Minibinder design against a Chryseobacterium DUF2282 protein

The target was a DUF2282 domain-containing protein from an unclassified Chryseobacterium, and the sequence used may represent just one domain of it. Its binding site was a surface of strands and adjoining loops that mixed hydrophobic side chains with polar groups and accessible backbone.

Target sequence: MKKFILPAAVIMIGAGSAFASNATQKKADAVPVGFRYDPSAPVVKCIETPVDCTTQVGELCTWDDGATVHQLYQEVNSTMCGVPLYKIN

Starting binder, a 90-residue minibinder: SNEEAHKAALREYIAMMMAEIEEVKEILEKEKDDKKLQKAAKEFIEGVKSEEFKKMLEDELKYIEKIGDEDLKKELEDLMDRLEELAALQ

The two are predicted to dock like this:
């Protein structure tokens, strides 16, 4: 049983250099901002996007940055994303 | 269907996390002189230990149990075990 990584490595084009600052304030019941995962980044792998998502199961939350469509995830910290997020509605 | 899309996304997430576990193990073992990488590896482990992440995985496991996919349930449980083993190294 080999590595099971690669069949699902769909998001390779990550030019999200125009991303927002990390200066966020959390509130109870806030709608989570979606994060994209960059496996090639050496340290900061979980990167904020401008898209709001929800944890309520439904259609997957994605972000089209003009070049590629990114699956979005919850943030745990800058090195680690959490589970997939869903579109609001 | 949304259910099939969810399963696929979760399998992709599991694969990503398994790869990151292996990367973190390599960093802790072989990149001892690289302070940035050492800090990143330790931050990942802090994330694994966090209550918010544990709740994320527990909620995900409950959803998988509801849809009745025993193979995916086992895959997620295997990831959770691997994460716990990694955290125990620190």
């Amino acid at each position: 049983m080999k590595k099971f990584i690669l069949p699902a490595a769909v998001i390779m084009i990550g030019a999200g250099s125009a991303f927002a600052s990390n200066a966020t304030q959390k509130k109870a019941d806030a709608v989570p901002v979606g994060f994209r995962y960059d496996p090639s980044a050496p340290v900061v792998k979980c990167i904020e996007t401008p898209v709001d998502c929800t944890t309520q199961v439904g259609e997957l939350c994605t972000w089209d940055d003009g070049a590629t469509v990114h699956q979005l995830y919850q943030e745990v910290n800058s090195t680690m994303c959490g589970v997939p997020l869903y579109k609001i509605n | 269907s949304n259910e099939e899309a969810h399963k696929a996304a979760l399998r992709e997430y599991i694969a990503m996390m398994m790869a990151e576990i292996e990367e973190v193990k390599e960093i802790l073992e072989k990149e001892k002189d690289d302070k940035k990488l050492q800090k990143a590896a330790k931050e990942f482990i802090e994330g694994v230990k966090s209550e918010e992440f544990k709740k994320m995985l527990e909620d995900e496991l409950k959803y998988i149990e509801k849809i009745g996919d025993e193979d995916l349930k086992k895959e997620l449980e295997d990831l959770m075990d691997r994460l716990e083993e990694l955290a125990a190294l620190q």

In the starting model, binder helix 1 ran from the target's Leu60 and Tyr86, across Tyr73 and the Cys81 to Pro84 stretch, to Tyr37 and Lys45. Helix 2 met the target's Val43 and Asn77 to Met80, while helix 3 lay against Val57, Val76 and Val83. All structures here were computed, and every effect on binding is a prediction, not a measurement. Each trial mutated the parent sequence, meaning the best design up to that point, and was compared with it.

Trial 1. The binder bearing E20A was predicted to hold the target far more weakly than the parent sequence. Glu20, on helix 1, had hydrogen bonded to the target's Tyr37 and packed against Lys45, whereas alanine made no lasting contact. The binder's Tyr13 also lost touch with target Val83. A methyl group was probably too short to reach these polar partners, and it had no means of hydrogen bonding.

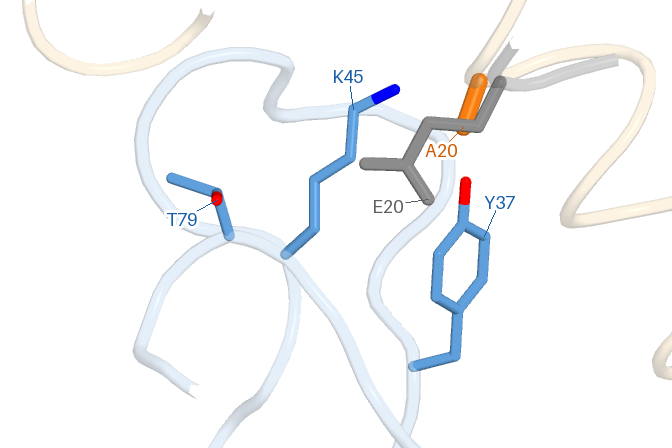
E20A beside target Tyr37, Lys45 and Thr79, with the old side chain in gray, the new one in orange and target residues in blue. In every panel, a dashed line is a polar contact in that particular model; the text counts only contacts that most of the models share.

Trial 2. Once M17Q was made, the modelled interaction stayed about as strong as before. Met17 of helix 1 had rested on the target's Met80, while the more polar glutamine only grazed Met80 and Cys81. The binder's Leu37 picked up target Pro42. The methionine pairing appeared dispensable, but the mutation offered no advantage and was not kept.

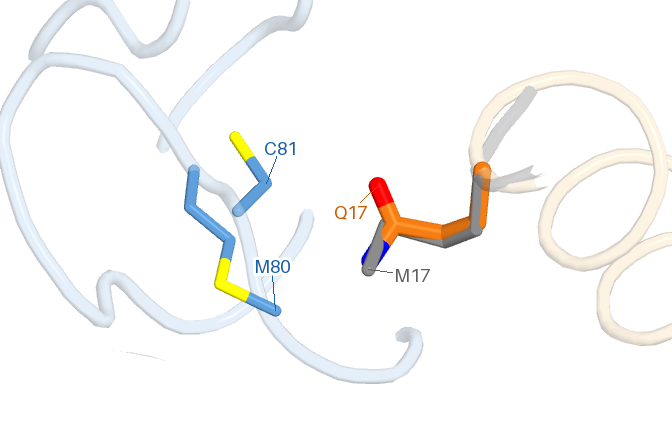
M17Q next to target Met80 and Cys81.

Trial 3. For Y13F, the computed interface was far poorer than the parent's. Tyr13 of helix 1 had packed on the target's Tyr73 and Cys81 to Pro84, hydrogen bonding to the Cys81 backbone. Phenylalanine retained only Gly82, Val83 and Pro84. Elsewhere, binder residues Met17 and Glu43 lost contacts, although Glu60 gained one with target Val83. Since the mutation removed only a hydroxyl, the backbone hydrogen bond probably helped seat the ring.

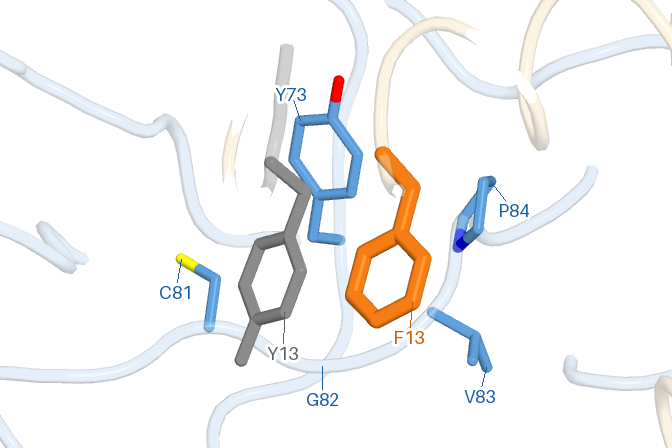
Y13F among target Tyr73, Cys81, Gly82, Val83 and Pro84.

Trial 4. After E12F, the predicted affinity was lower. Glu12 of helix 1 had only brushed the target's Tyr73, and phenylalanine did no more, so the added ring found no real packing partner. The contacts did not explain the loss.

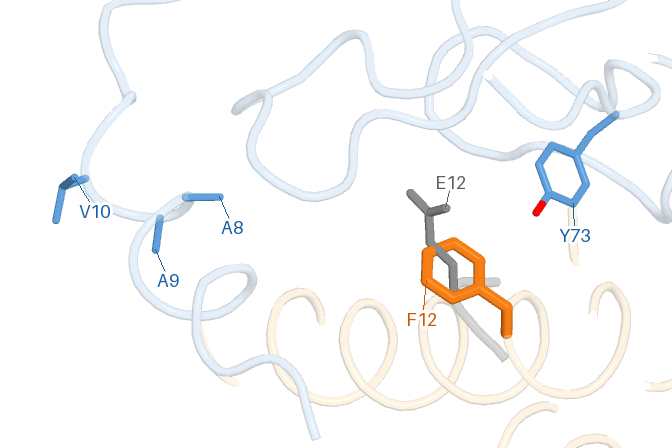
E12F with the target's Tyr73, Ala8, Ala9 and Val10.

Trial 5. The predicted affinity of A5G/Y13F/K55S came out far behind that of the parent sequence. No reliable bound structure emerged, so the new contacts could not be read. In the parent, Ala5 of helix 1 had packed on target Leu60, and Lys55 of helix 3 had made no consistent contact. Y13F had already been costly alone, and glycine tends to loosen a helix, but the individual contributions were unresolved.

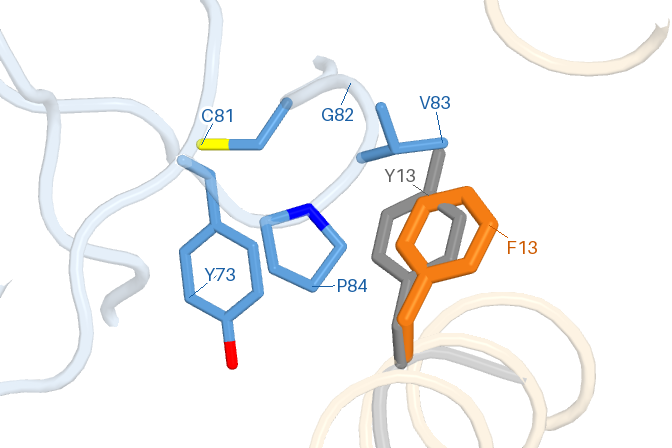
Y13F near target Tyr73 and Cys81 to Pro84, with the variant superposed on the parent's pose.

Trial 6. N2L/E20A/Y63F amounted to a loss for predicted binding. Leu2 on helix 1 kept the asparagine's contacts with target Gly58 and Glu59, and Phe63 on helix 3 stayed against target Val57. Ala20 touched the target's Val44 in place of Tyr37 and Lys45. The binder's Glu23 traded its salt bridge with Lys45 for a hydrogen bond to the target's Val43 backbone. Given trial 1, E20A was the likeliest cause.

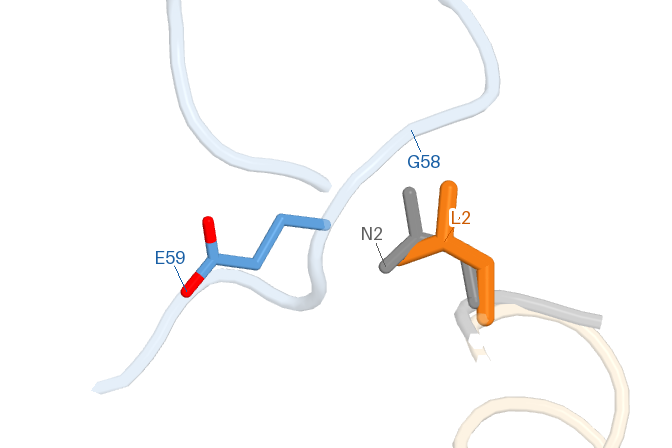
N2L beside target Gly58 and Glu59.

Trial 7. The binder bearing M56F was expected to stick far less well than the parent, and it could not be placed on the target with confidence. Met56 of helix 3 had fitted among the target's Gln74, Val76, Gly82 and Val83. Methionine can bend to follow an uneven surface, and a rigid, wider ring may not have fitted the same space.

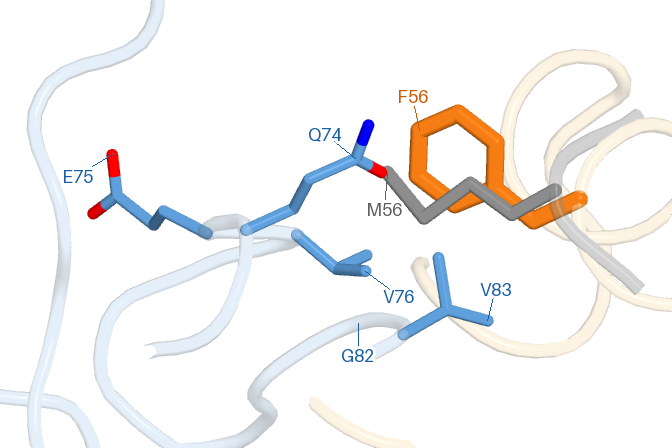
M56F with target Gln74, Glu75, Val76, Gly82 and Val83.

Trial 8. Once Y13M/M18K/F44Q was made, the modelled interaction was severely undermined and the binder shifted on the target. Met13 touched only target Gly82 and Val83, without the backbone hydrogen bond. On helix 2, Phe44 had packed on target Met80 and formed a backbone hydrogen bond with Thr79, whereas Gln44 bonded to Asn77. Position 18 of helix 1 had no stable contact either way. The binder's Ala5 and Ala9 left target Leu60, and new helix 1 contacts did not compensate. Losing two aromatic side chains together plausibly unseated the binder.

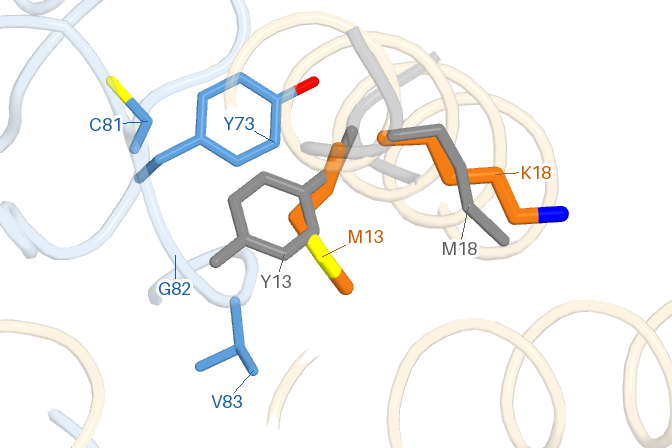
Y13M and M18K with target Tyr73, Cys81, Gly82 and Val83, the parent binder superposed on the new pose.

Trial 9. The computed interface for A40I was worse than the parent's. Ala40 of helix 2 had sat against the target's Val43, and isoleucine kept that contact while also reaching Thr79. The extra contact did not translate into a benefit, perhaps because a branched side chain crowded a close approach between helix and target.

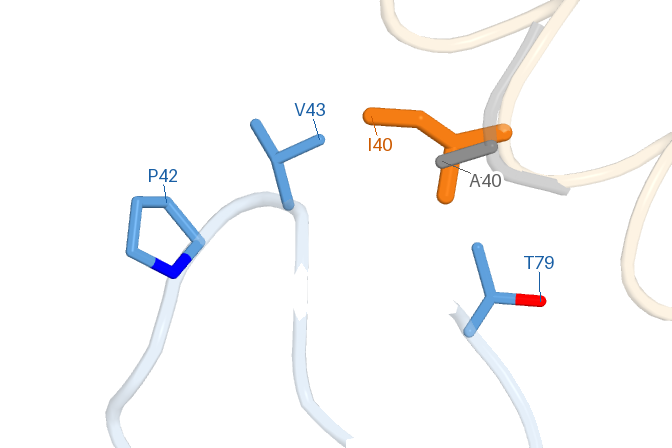
A40I beside target Pro42, Val43 and Thr79.

Trial 10. After H6R, the predicted affinity was higher. His6 of helix 1 had packed on and hydrogen bonded to the target's Tyr86. Arginine did both and also extended to Val57, probably helped by its long, flexible side chain. The binder's Leu37 and Glu60 gained contacts with target Pro42 and Val83 respectively, while its Tyr63 let go of Val57. The H6R variant became the parent sequence.

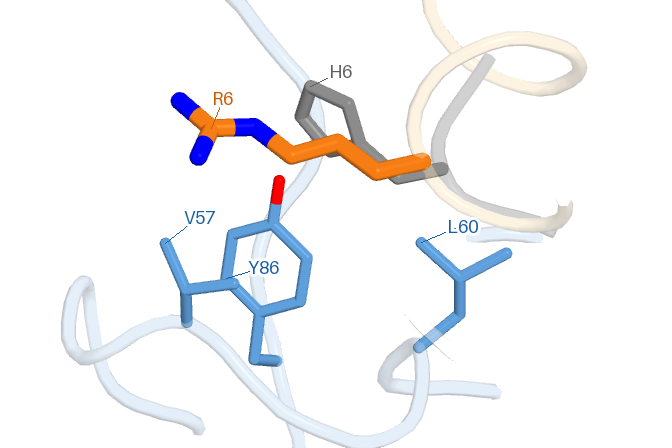
H6R among target Val57, Leu60 and Tyr86.

Trial 11. The predicted affinity of Y13F, now made alongside Arg6, came out behind the parent's. The ring still packed on target Tyr73, Gly82 and Val83 but lost Pro84 and Cys81, including the backbone hydrogen bond. The binder's Glu20 also stopped bonding to target Tyr37. The penalty was smaller than in trial 3, but it again suggested that position 13 needed a hydrogen bond donor.

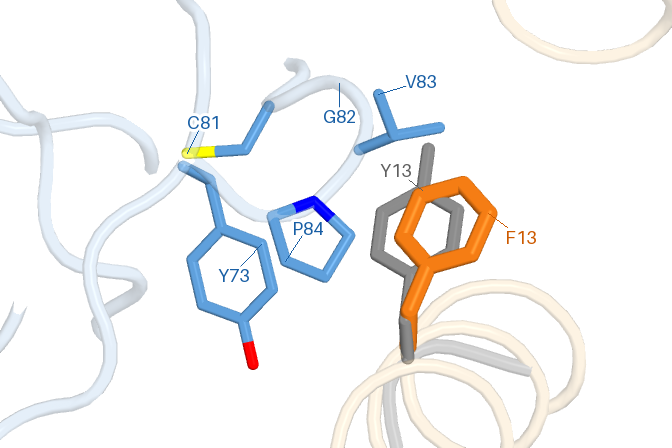
Y13F with target Tyr73 and Cys81 to Pro84, the parent binder superposed on the new pose.

Trial 12. E52F made little difference to predicted binding. Glu52 of helix 3 had scarcely reached the target's Glu75, while phenylalanine packed on Val76. The binder's Met56 lost its own Val76 contact, so one hydrophobic contact may simply have replaced another. Binder Phe44 also gained target Thr79. The mutation was not retained.

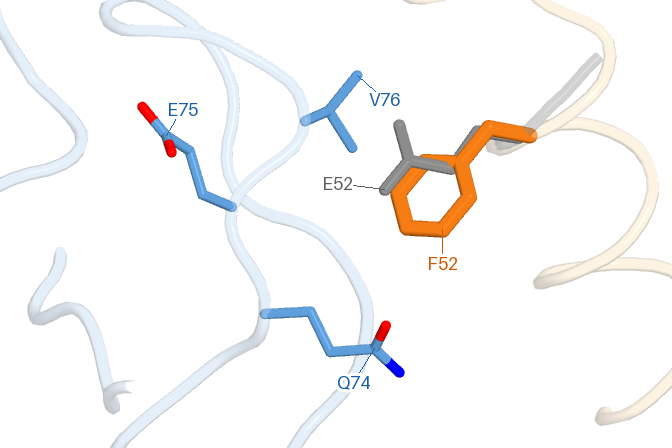
E52F near target Gln74, Glu75 and Val76.

Trial 13. The binder bearing E52Q was predicted to stick about as well as the parent sequence. Glutamine turned a marginal contact into a hydrogen bond with the target's Glu75 backbone. Such a bond at the rim may be worth little more than the bonds to water it replaces. Position 52 had now tolerated both a ring and an amide, and it remained glutamate.

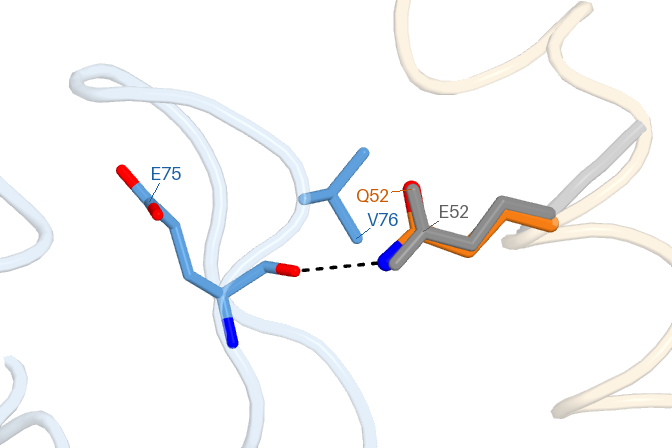
E52Q beside target Glu75 and Val76.

Trial 14. Once A9P/L10I/E12P was made in helix 1, the modelled interaction weakened. Pro9 kept the alanine's contacts with target Leu60 and Pro84 and added Tyr86. Ile10 packed on target Val83 and Pro84, where leucine had only skimmed Pro84, and Pro12 had no regular partner. The binder's Arg6, however, lost both its packing and its hydrogen bond with Tyr86. Proline cannot donate a backbone hydrogen bond, so two of them may have distorted the helix, though no mutation was tested separately.

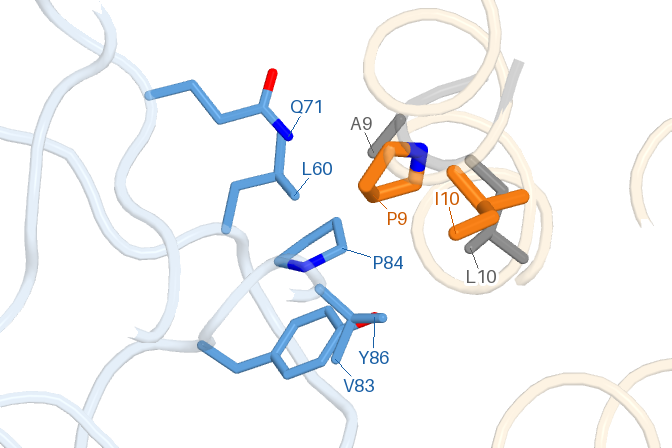
A9P and L10I with target Leu60, Gln71, Val83, Pro84 and Tyr86.

Trial 15. For E20F, the computed interface was less favorable than the parent's. Phenylalanine packed on the target's Lys45 and Thr79 but gave up the glutamate's packing and hydrogen bond with Tyr37. The binder's Tyr13 also lost target Pro84. Together with E20A, this suggested that reach alone was insufficient and that a polar tip mattered here.

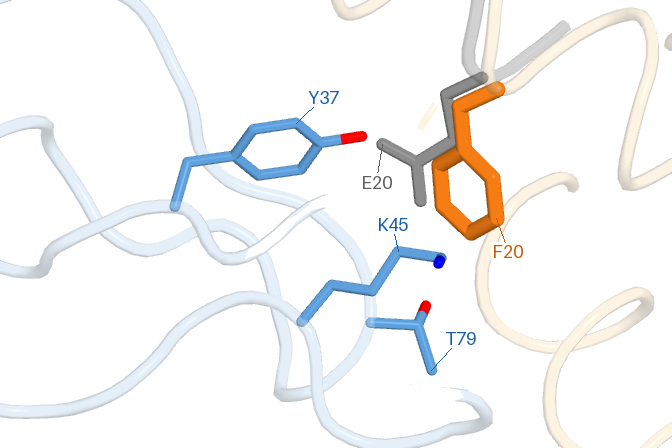
E20F among target Tyr37, Lys45 and Thr79.

Trial 16. After A9L, the predicted affinity was far lower. Leucine kept Ala9's contacts with target Leu60 and Pro84 and added Gln71, so no lost contact accounted for the drop. Helix 1 probably lay too close to the target here to accommodate a bulky side chain comfortably.

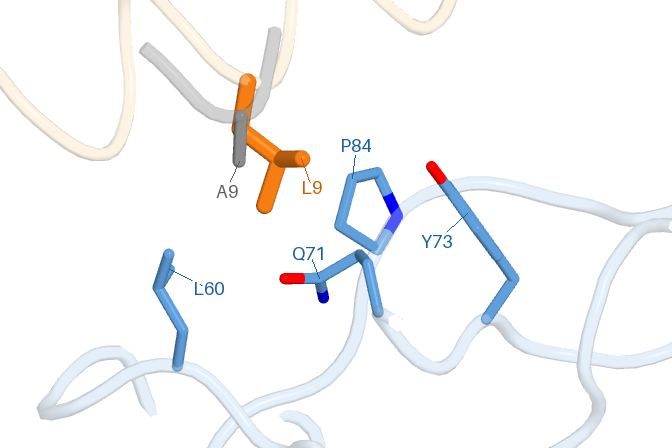
A9L with target Leu60, Gln71, Tyr73 and Pro84.

Trial 17. The predicted affinity of E20R/E43A/E60K came out ahead, and this variant became the parent sequence. Arg20 exchanged the hydrogen bond to target Tyr37 for one to Thr79 and still packed on Lys45, despite their like charges. Ala43 on helix 2 kept the backbone hydrogen bond to target Asn77 but shed the glutamate's other contacts with Asn77, Ser78 and Thr79. Lys60 on helix 3 stayed on target Val83 and added packing and a hydrogen bond with Tyr86. The binder's Arg6 moved its hydrogen bond from Tyr86 to the target's Gly58 backbone and reached Leu60, while binder Tyr63 regained Val57. Binder Met17 lost target Met80, and Phe44 lost its backbone bond to Thr79. The new polar bonds may have helped, as may the removal of three negative charges, but no single mutation could be credited.

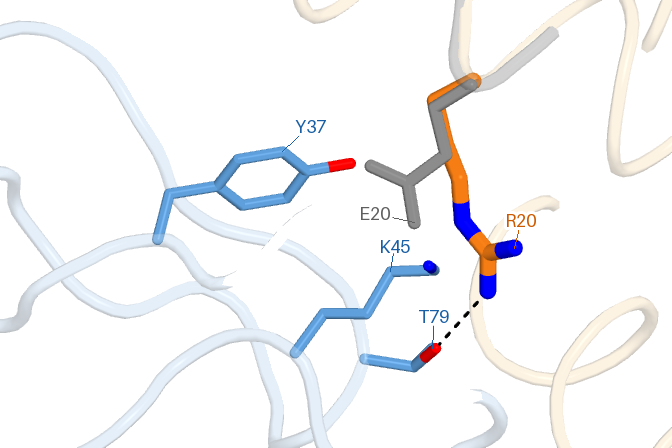
E20R beside target Tyr37, Lys45 and Thr79.

Trial 18. Y13W/F53A/Y63L was essentially neutral for predicted binding and was not carried forward. Trp13 preserved the tyrosine's packing and hydrogen bonded to the backbone of both Cys81 and Gly82 on the target, consistent with a preference for an aromatic donor. On helix 3, Ala53 nearly lost the phenylalanine's contact with target Val76 and Met80, and Leu63 only grazed Val57. Either those two rings mattered little, or tryptophan offset their loss.

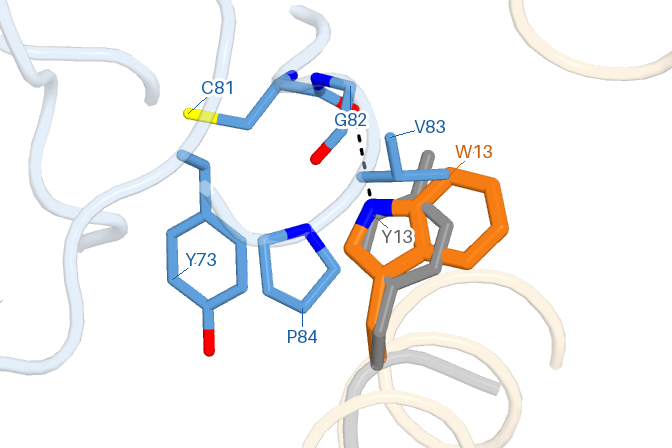
Y13W among target Tyr73, Cys81, Gly82, Val83 and Pro84.

Trial 19. The binder bearing Y13K/E23D/M56N was predicted to bind far worse than the parent, with no trustworthy model of the complex. The mutations removed the Tyr13 ring, shortened the helix 1 side chain that formed a salt bridge with target Lys45, and replaced Met56 with a small polar residue. Putting polar groups on two hydrophobic packing sites was a likely cause, although the effects could not be separated.

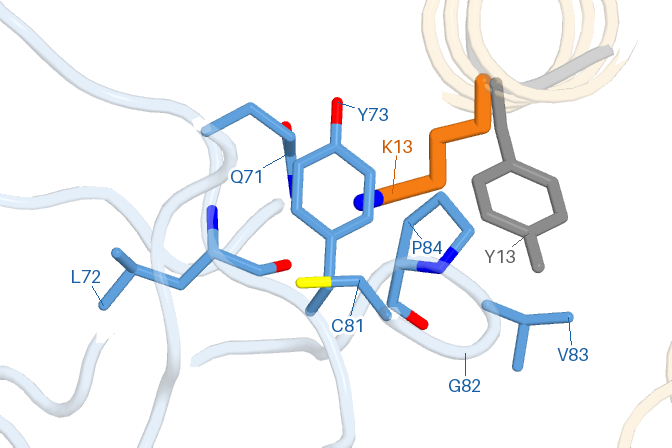
Y13K near target Gln71 to Tyr73 and Cys81 to Pro84, with the variant superposed on the parent's pose.

The best design overall came from trial 17 and carried H6R/E20R/E43A/E60K. It had a confidently modelled interface and was predicted to bind far better than the starting binder.

Final sequence: SNEEARKAALREYIAMMMARIEEVKEILEKEKDDKKLQKAAKAFIEGVKSEEFKKMLEDKLKYIEKIGDEDLKKELEDLMDRLEELAALQ

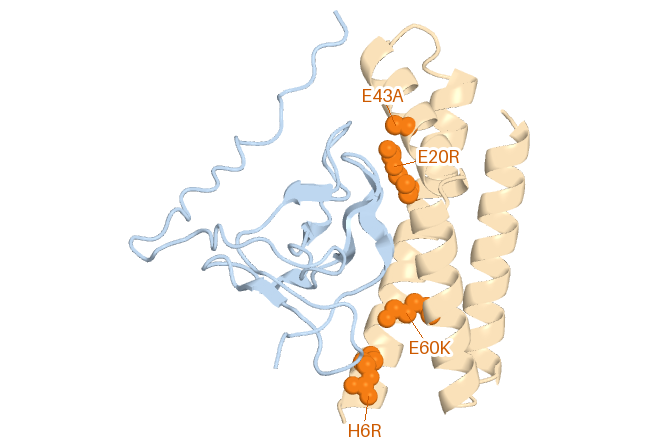
The final complex, with the target in pale blue, the binder in pale orange and side chains that differ from the start as orange spheres.

At the center of the site, the predictions favored an aromatic hydrogen bond donor at binder position 13, lying on target Tyr73 and Gly82 to Pro84 and bonding to the Cys81 backbone. Tyrosine served, as did tryptophan in one combination. They also favored flexible methionine at binder position 56, against target Val76 and Val83, and alanine at positions 9 and 40, where the helices appeared to approach closely.

Around this core, the models preferred long polar side chains on the binder. These were arginine at position 6 near target Val57 and Tyr86, and a residue at position 20 able to bond to target Tyr37 or Thr79. Arg20, Ala43 and Lys60 were supported only as a set. The final binder also kept Met16 on target Tyr37 and Tyr73, Phe44 on Met80 and Glu23 paired with Lys45, none of which was tested alone. Binder positions 17 and 52 tolerated the changes tried.

The predictions argued against losing the ring or its donor at position 13, placing alanine or phenylalanine at 20, putting phenylalanine at 12 or 56, and adding bulk at 9 or 40. Prolines within helix 1 also looked risky, and an additional contact did not by itself mean stronger predicted binding.